# A Nanobody Against a Thiohalobacter Histidine Kinase, Residue by Residue

The target is a signal transduction histidine kinase from Thiohalobacter; the sequence shown may be one domain of it.

Target sequence: MNRPSTNTAVTAEHPHRDVLEAALMYLMTRYTQKPCPGLARGIMHHLQMLLAHPDLADSPVDRSAYESLLNDWGLIAFEHNCPVHAAGAAGQSMH

Starting nanobody, the first reference, numbered straight along the chain: DVQLQASGGGSVQAGGSLRLSCVASQNTSTIIVAGWYRQVPGSQRERVALIALKNTNYAGSVEGRFTISRDNAKNSIYLQMNNLKPEDSAVYYCRALFDHVYWGQGTQVTVSS

The structures and binding outcomes here are all computed from predicted interfaces; none has been measured.

## CDR2 and the tip of CDR3

The first step puts methionine in place of Leu53, glutamine in place of Lys54 and valine in place of Phe98. In CDR2, Leu53 packs against the target's Leu70, and its backbone hydrogen-bonds to the target's Asn71. Lys54 lies along the target's Glu67, Ser68 and Asn71, with hydrogen bonds to Ser68 and, through its backbone, to Asn71. Phe98, in CDR3, only grazes the target's Met44. Predicted binding is about the same, so the reference stands. Both CDR2 backbone bonds survive, but contact with Leu70, Glu67 and Ser68 goes. The loss may cost little because methionine is still greasy and glutamine still long and polar.

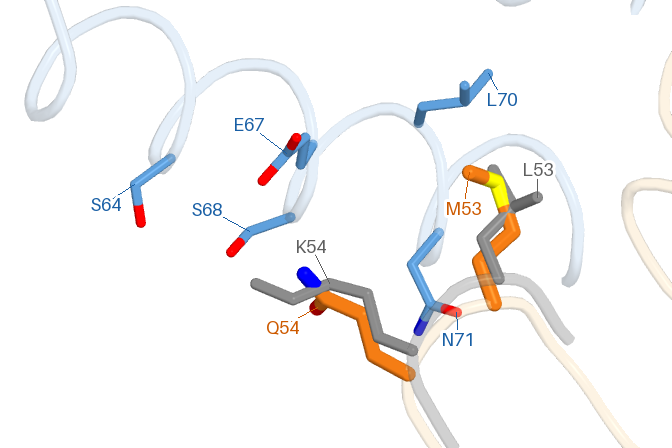
Glutamine in place of Lys54 and methionine in place of Leu53, with new side chains in orange, old ones in gray and the target's residues, including Glu67, Ser68, Leu70 and Asn71, in blue. These views use one predicted model apiece and draw its polar contacts as dashes; the text goes by what most predictions agree on, which may be fewer bonds.

Next, leucine replaces Ala34 and glycine replaces Leu50. Ala34, in CDR1, just touches the target's Phe78, while Leu50, in CDR2, packs firmly against that same ring. This pair is expected to hurt binding badly, and the reference is kept. The model offers no reliable placement, so new contacts can't be read. Glycine has no side chain to cover Phe78, which may matter, though the larger residue at 34 could share the blame.

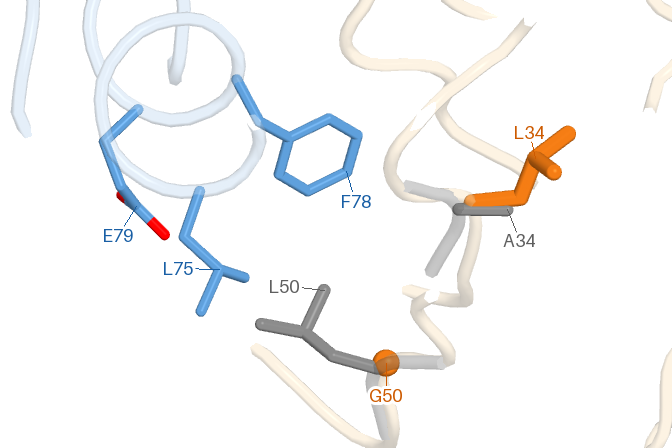
Glycine in place of Leu50 and leucine in place of Ala34, laid onto the earlier design's pose, near the target's Leu75, Phe78 and Glu79.

The third step brings glycine in place of Ala52, tyrosine in place of His100 and glycine in place of Val101. Ala52 packs against the target's Leu75, His100 against its Arg41 and Val101 against its Phe78. The variant is expected to be a weaker binder, and none of the three is kept. Gly52 merely brushes Asn71, Tyr100 only skims Arg41, and Gly101 holds nothing steadily. Ile32, unchanged in CDR1, also loses the target's Met44. The two glycines probably contribute by removing side chains that had packed.

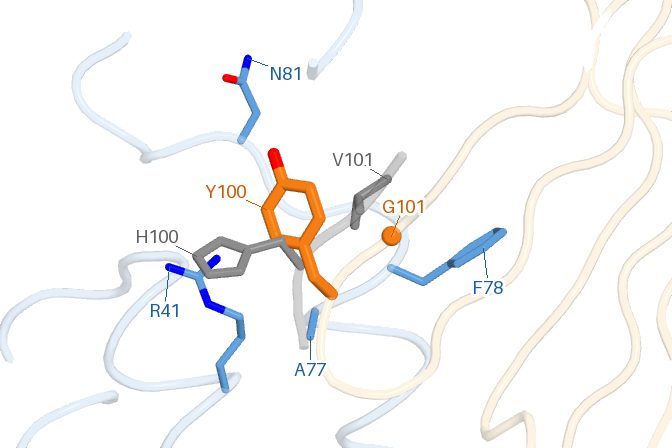
Glycine in place of Val101 and tyrosine in place of His100, near the target's Arg41, Ala77, Phe78 and Asn81.

Now proline replaces Leu50, threonine replaces Asn55 and glycine replaces Asp99. Leu50 covers the target's Phe78, Asn55 hydrogen-bonds to its Asn71, and Asp99, in CDR3, lightly touches its Arg41. Predicted binding is far weaker, and the reference doesn't change. Again there is no dependable pose to inspect. Proline is smaller and stiffer than leucine, so it may cover Phe78 poorly, but the three replacements can't be told apart.

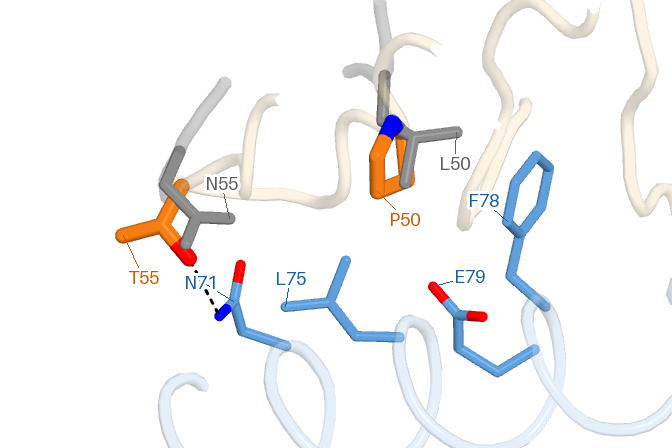
Proline in place of Leu50 and threonine in place of Asn55, near the target's Asn71, Leu75, Phe78 and Glu79.

## From CDR1 across to CDR2

Here threonine takes the place of both Ile32 and Ala52. Ile32 packs against the target's Met44, and Ala52 against its Leu75. The model expects essentially no change, so the reference remains as it was. Thr32 still rests on Met44. Thr52 gives up Leu75 but gains a hydrogen bond to the target's Asn71, while neighboring Asn55 loses its own bond there. That trade of one polar contact for another may be why little changes.

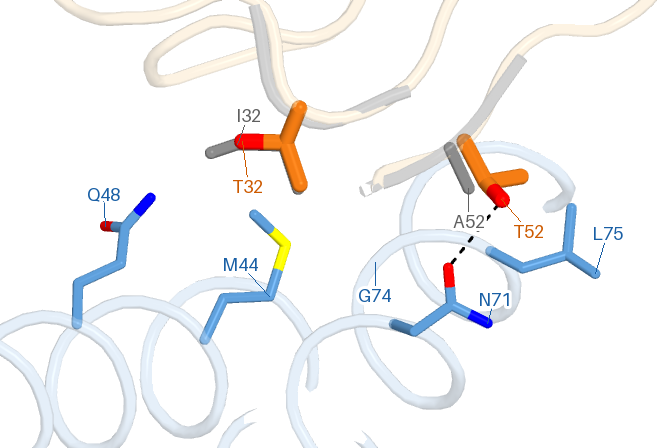
Threonine in place of Ile32 and of Ala52, near the target's Met44, Gln48, Asn71, Gly74 and Leu75.

The next step combines glycine in place of Leu53, valine in place of Ala96 and threonine in place of Asp99. Leu53 packs against the target's Leu70 and bonds to Asn71 through its backbone. In CDR3, Ala96 and Asp99 make only light contact, with the target's Phe78 and Arg41 respectively. The combination is expected to hurt severely, and it is dropped. No trustworthy pose emerges. Glycine removes the greasy side chain at 53 altogether, which methionine did not, but the CDR3 replacements may also contribute.

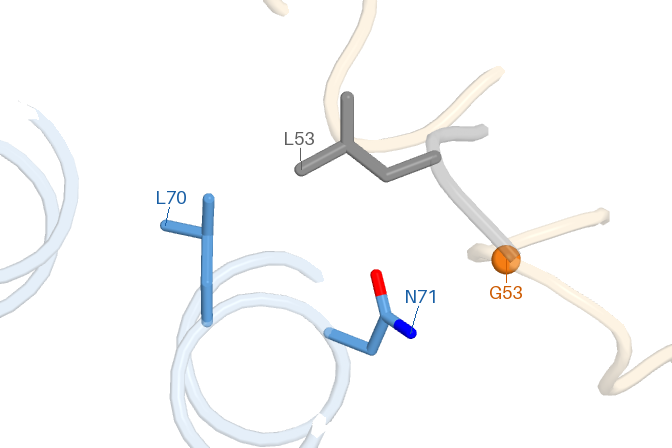
Glycine in place of Leu53, near the target's Leu70 and Asn71.

## The CDR3 contacts around Phe78

Isoleucine now replaces Arg95, and tryptophan replaces both His100 and Val101. Arg95 hydrogen-bonds to the backbone of the target's Phe78 and packs against Phe78 and Cys82. His100 rests on Arg41 and Val101 on Phe78. A much weaker binder is predicted, leaving the reference in place. The new contacts can't be assigned with confidence. Isoleucine's side chain cannot hydrogen-bond, a likely handicap at 95, though two bulky tryptophans arrive with it.

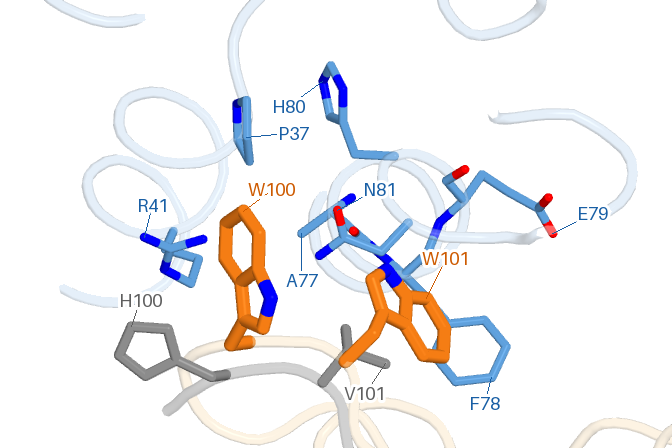
Tryptophan in place of Val101 and of His100, laid onto the earlier design's pose, near target residues including Arg41, Ala77, Phe78 and Asn81.

The following step also visits 95 and 101: asparagine in place of Thr28, lysine in place of Arg95 and asparagine in place of Val101. Thr28, in CDR1, has no steady target contact; Arg95 and Val101 touch the target as just described. Predicted binding is stronger, and all three replacements carry forward into a new reference. Lys95 keeps the hydrogen bond to Phe78's backbone and the packing on its ring, losing only Cys82. Asn101 still packs against Phe78 and adds hydrogen bonds to the backbones of the target's Ala77 and Phe78. Its polar side chain can do what valine's cannot, a plausible source of the gain. Asn28 still touches nothing steadily.

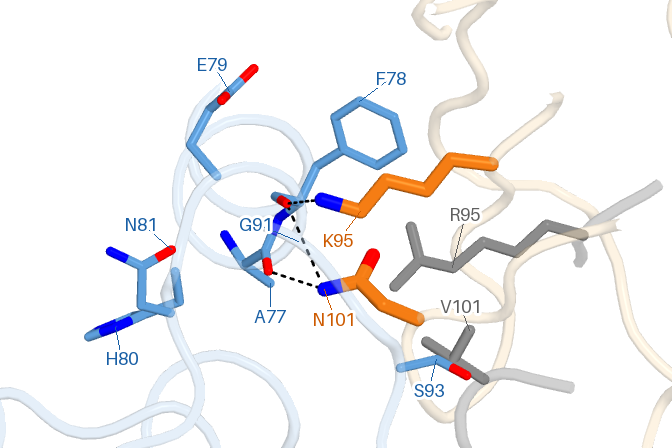
Asparagine in place of Val101 and lysine in place of Arg95, near target residues including Ala77, Phe78, His80 and Ser93.

Proline then replaces Lys54, and leucine replaces Phe98. Lys54 still spans the target's Glu67, Ser68 and Asn71, and Phe98 still grazes its Met44. This pair is expected to hurt, so the reference holds. Pro54 has no steady contact, while Leu98 grazes Met44 much as before. Nearby, Leu53 loses Leu70 and Asn55 loses its bond to Asn71. Proline lacks lysine's long, charged side chain, which probably explains part of the loss.

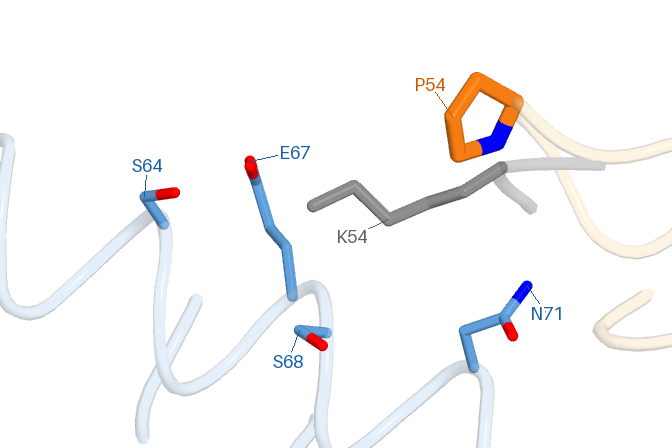
Proline in place of Lys54, near the target's Ser64, Glu67, Ser68 and Asn71.

## The base of CDR1

This step enlarges three side chains: isoleucine in place of Val33, alanine in place of Gly35 and phenylalanine in place of Ala96. Val33 packs against the target's Gly74, Leu75 and Phe78, while Gly35 and Ala96 just touch Phe78. The predicted loss is large, and the reference is retained. Ile33 keeps all its contacts, Ala35 now packs against Phe78, and Phe96 still only grazes it. But the pose shifts: His100 gains the target's Asn81, while Tyr37 loses Phe78, Asn55 loses Asn71 and Lys95 loses its bond to Phe78's backbone. The added bulk may be pushing the binder out of place.

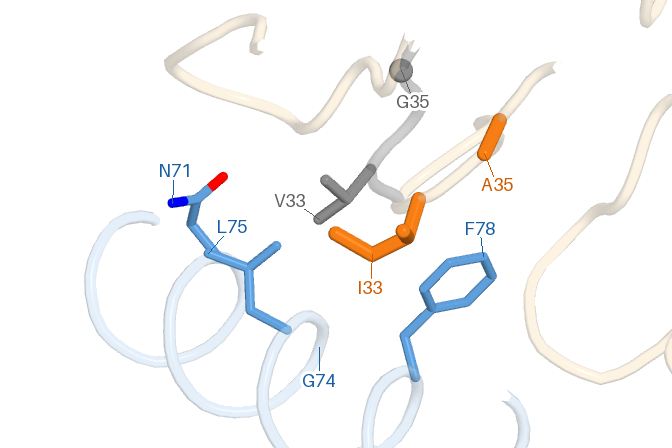
Isoleucine in place of Val33 and alanine in place of Gly35, near the target's Asn71, Gly74, Leu75 and Phe78.

Valine next replaces Ile32, glutamate replaces Gly35 and phenylalanine replaces Leu53. In the reference, Ile32 packs against the target's Met44 and Leu70, Gly35 lightly touches Phe78, and Leu53 packs against Leu70 and Asn71, with its backbone bond to Asn71. The variant is expected to be a far weaker binder, and the reference is unchanged. It adopts a different pose altogether. Val32 meets the target's Ala22 and Ala23, Glu35 pairs with Arg30 and hydrogen-bonds to Tyr26, and Phe53 sits against Pro15, His45 and Met49. A charged glutamate is a poor match for greasy Phe78, which may help drive the move.

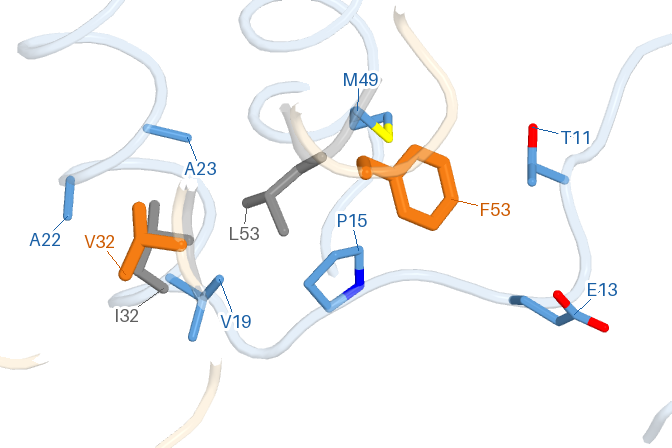
Phenylalanine in place of Leu53 and valine in place of Ile32, with the old binder laid onto the new pose, near target residues including Pro15, Ala22, Ala23 and Met49.

## Lys54 and the CDR3 rim

Asparagine takes the place of Lys54, and leucine the place of His100. Lys54 has its contacts with the target's Glu67, Ser68 and Asn71, and His100 packs against Arg41. Binding is predicted to be weaker, and both are set aside. Asn54 keeps its backbone bond to Asn71 and its packing there, but loses Glu67 and Ser68; Leu100 still packs against Arg41. The pose shifts as well. Asparagine's shorter side chain may be a drawback, though the leucine could equally matter.

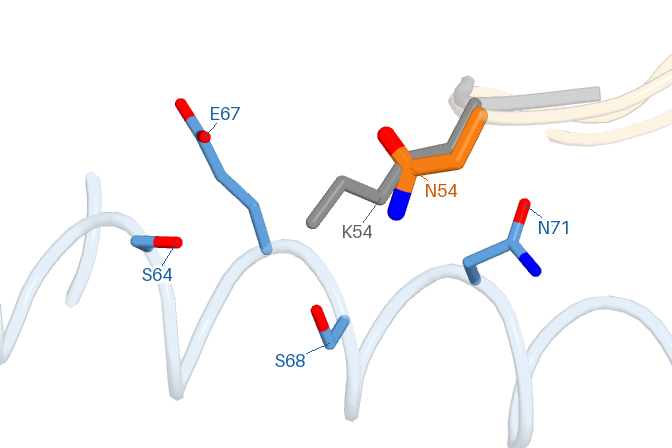
Asparagine in place of Lys54, near the target's Ser64, Glu67, Ser68 and Asn71.

The next step tries glycine in place of Ala52, arginine in place of Lys95 and valine in place of Asn101. Ala52 packs against the target's Leu75; Lys95 and Asn101 both hydrogen-bond to its backbone around Phe78. A weaker binder is expected, so the reference stays. Arg95 retains its hydrogen bond and packing. Gly52 only brushes Asn71, Leu50 loses Leu75, and Val101 drops its hydrogen bonds and turns to the target's Met94. Valine's inability to hydrogen-bond through its side chain is a reasonable suspect.

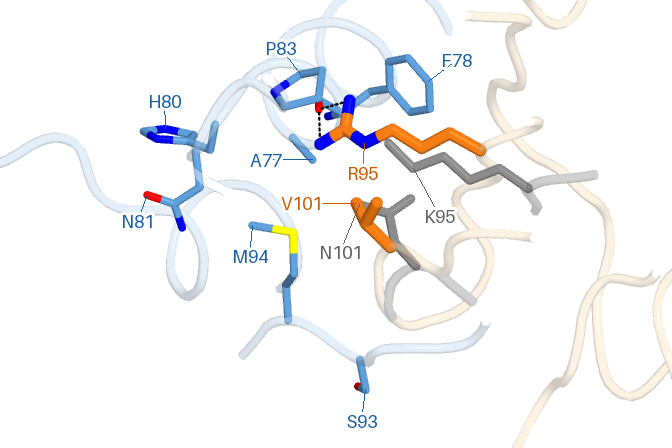
Arginine in place of Lys95 and valine in place of Asn101, near target residues including Ala77, Phe78, His80 and Met94.

## The greasy patch around Met44

Methionine replaces Ile32, while phenylalanine replaces both Leu97 and Tyr102. Ile32 packs against the target's Met44 and Leu70. Leu97, in CDR3, is surrounded by Met44, Gly74, Ala77 and Phe78, and Tyr102 grazes Ser93. Predicted binding falls sharply, and nothing is carried over. No pose is reliable enough to give new contacts. Phenylalanine is bulkier than leucine and may fit poorly at 97, but the step doesn't isolate it.

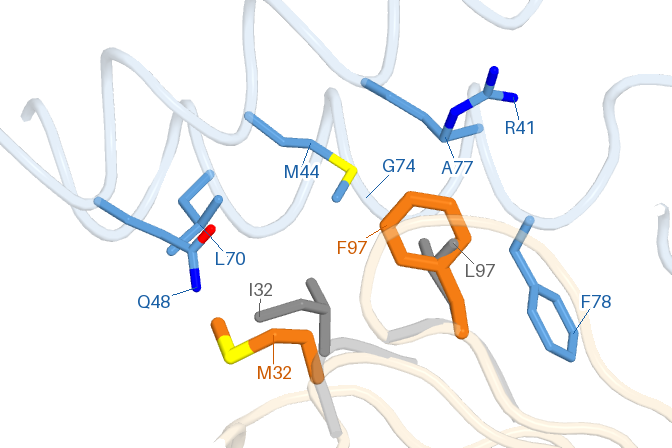
Phenylalanine in place of Leu97 and methionine in place of Ile32, laid onto the earlier design's pose, near target residues including Met44, Leu70, Gly74 and Phe78.

Tryptophan now goes in place of Ile32 and serine in place of Ala52. Ile32 touches the target's Met44 and Leu70, and Ala52 its Leu75. The pair is expected to help, and both become part of the reference. Trp32 keeps Met44 and Leu70 and adds Gln48. Ser52 keeps Leu75 and gains a hydrogen bond to Asn71. Serine is small and polar, which may let it serve both neighbors, though the tryptophan may share the credit.

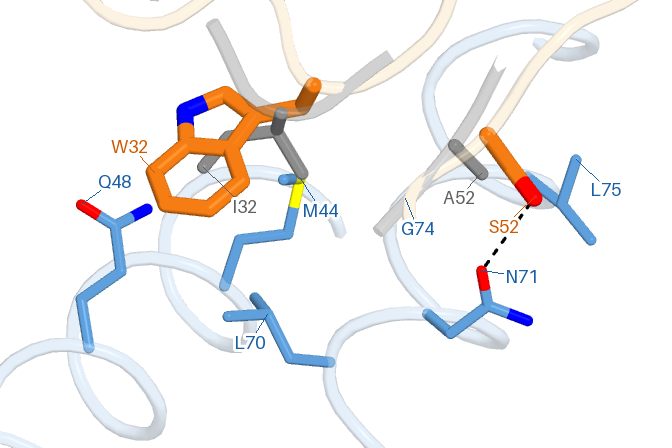
Tryptophan in place of Ile32 and serine in place of Ala52, near target residues including Met44, Gln48, Asn71 and Leu75.

The next three replacements are aspartate for Leu50, isoleucine for Asp99 and glycine for Tyr102. Leu50 packs against the target's Leu75 and Phe78, Asp99 hydrogen-bonds to Arg41 through its backbone, and Tyr102 has no steady contact. The combination is expected to hurt a great deal; the reference survives intact. Its pose is too uncertain to interpret. A negative charge facing greasy Leu75 and Phe78 is a likely problem, if not the only one.

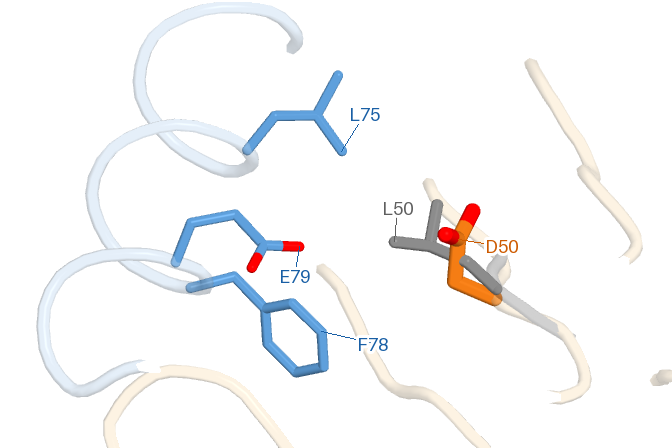
Aspartate in place of Leu50, laid onto the earlier design's pose, near the target's Leu75, Phe78 and Glu79.

## CDR1 and CDR3 side by side

Isoleucine returns in place of Trp32, and also replaces Leu97, while leucine replaces Phe98. Trp32 packs against the target's Met44, Gln48 and Leu70; Leu97 against Met44, Gly74, Ala77 and Phe78; Phe98 touches nothing steadily. Predicted binding is stronger, and all three enter the reference. Yet Ile32 gives up Gln48, Ile97 gives up Gly74, and Leu98 only skims Met44 and His45. In the shifted pose, Leu50 loses Leu75, Lys54 loses Glu67 and Asn55 loses Asn71. The contacts don't explain the gain.

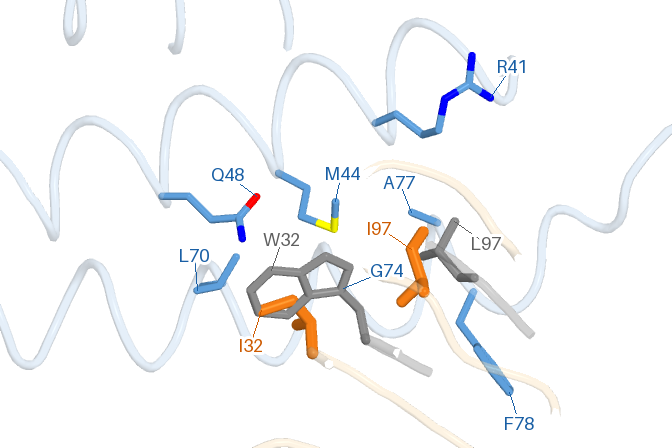
Isoleucine in place of Leu97 and of Trp32, near target residues including Met44, Gln48, Leu70, Gly74 and Phe78.

The last step puts alanine in place of Ser52, arginine in place of Lys95 and leucine in place of Ile97. Ser52 hydrogen-bonds to the target's Asn71 and packs against Leu75, Lys95 bonds to Phe78's backbone, and Ile97 packs against Met44, Ala77 and Phe78. The result is expected to be a weaker binder, and the reference is final. Ala52 loses the bond to Asn71, a possible cause. Arg95 keeps its bond and adds Cys82, and Leu97 regains Gly74. Leu50, Lys54 and Asn55 also recover the contacts lost in the previous step, so the tally of contacts doesn't account for the decline.

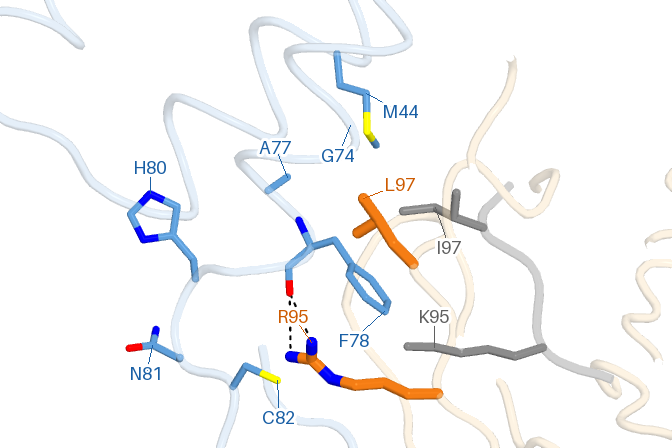
Leucine in place of Ile97 and arginine in place of Lys95, near target residues including Met44, Gly74, Phe78 and Cys82.

## The final design

The overall best is the reference left by the step before last. It differs from the start by asparagine at 28 and 101, lysine at 95, serine at 52, isoleucine at 97 and leucine at 98. It is predicted to bind far more strongly than the starting design, with a confidently modelled interface.

Final nanobody sequence: DVQLQASGGGSVQAGGSLRLSCVASQNNSTIIVAGWYRQVPGSQRERVALISLKNTNYAGSVEGRFTISRDNAKNSIYLQMNNLKPEDSAVYYCKAILDHNYWGQGTQVTVSS

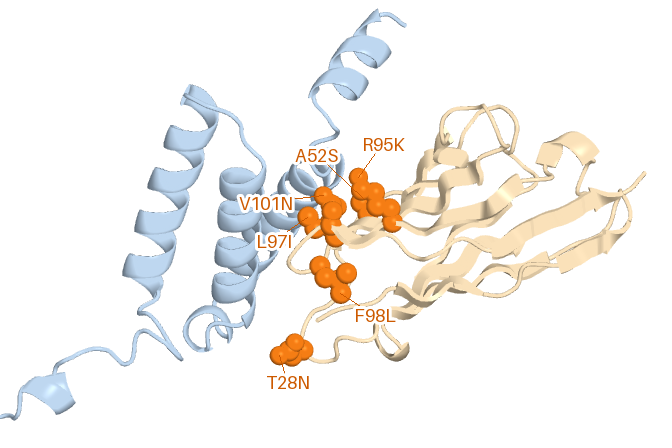
The whole final complex, with the target in pale blue, the binder in pale orange and the side chains that differ from the start as orange spheres.

## What this target wants from a binder

The target's Phe78 is the hub, and the predictions favor greasy side chains around it. Position 50 appears to need leucine: glycine, proline and aspartate all coincide with large predicted losses, though always in company. Val33 and Tyr37 also pack there; isoleucine at 33 kept its contacts in a poor combination, and 37 was never varied. At 97, isoleucine or leucine is favored over phenylalanine, with isoleucine tentatively ahead.

Beside that patch, the predictions favor side chains that hydrogen-bond to the target's backbone. Asparagine suits 101 better than valine, glycine or tryptophan. Lysine or arginine at 95 can bond to Phe78's backbone, whereas isoleucine cannot; lysine appears in the better combinations, for reasons the contacts don't show.

Near Asn71 and Leu75, a small polar residue at 52 looks best. Serine reaches both, threonine is roughly neutral, and glycine is best avoided. Leucine or methionine is tolerated at 53, while glycine and phenylalanine appear only in poor combinations. A long polar side chain, lysine or glutamine, seems preferable at 54 to proline or asparagine.

Position 32 rests on Met44 and accepts isoleucine, threonine or tryptophan, with no clear winner. His100 faces Arg41, and tyrosine, tryptophan and leucine there all came with losses. Arg47 forms a salt bridge with the target's Glu79 and was never varied, so keeping it is the cautious choice. Extra bulk or charge at 34, 35 and 96 is also best avoided, though no step tested any of those positions alone.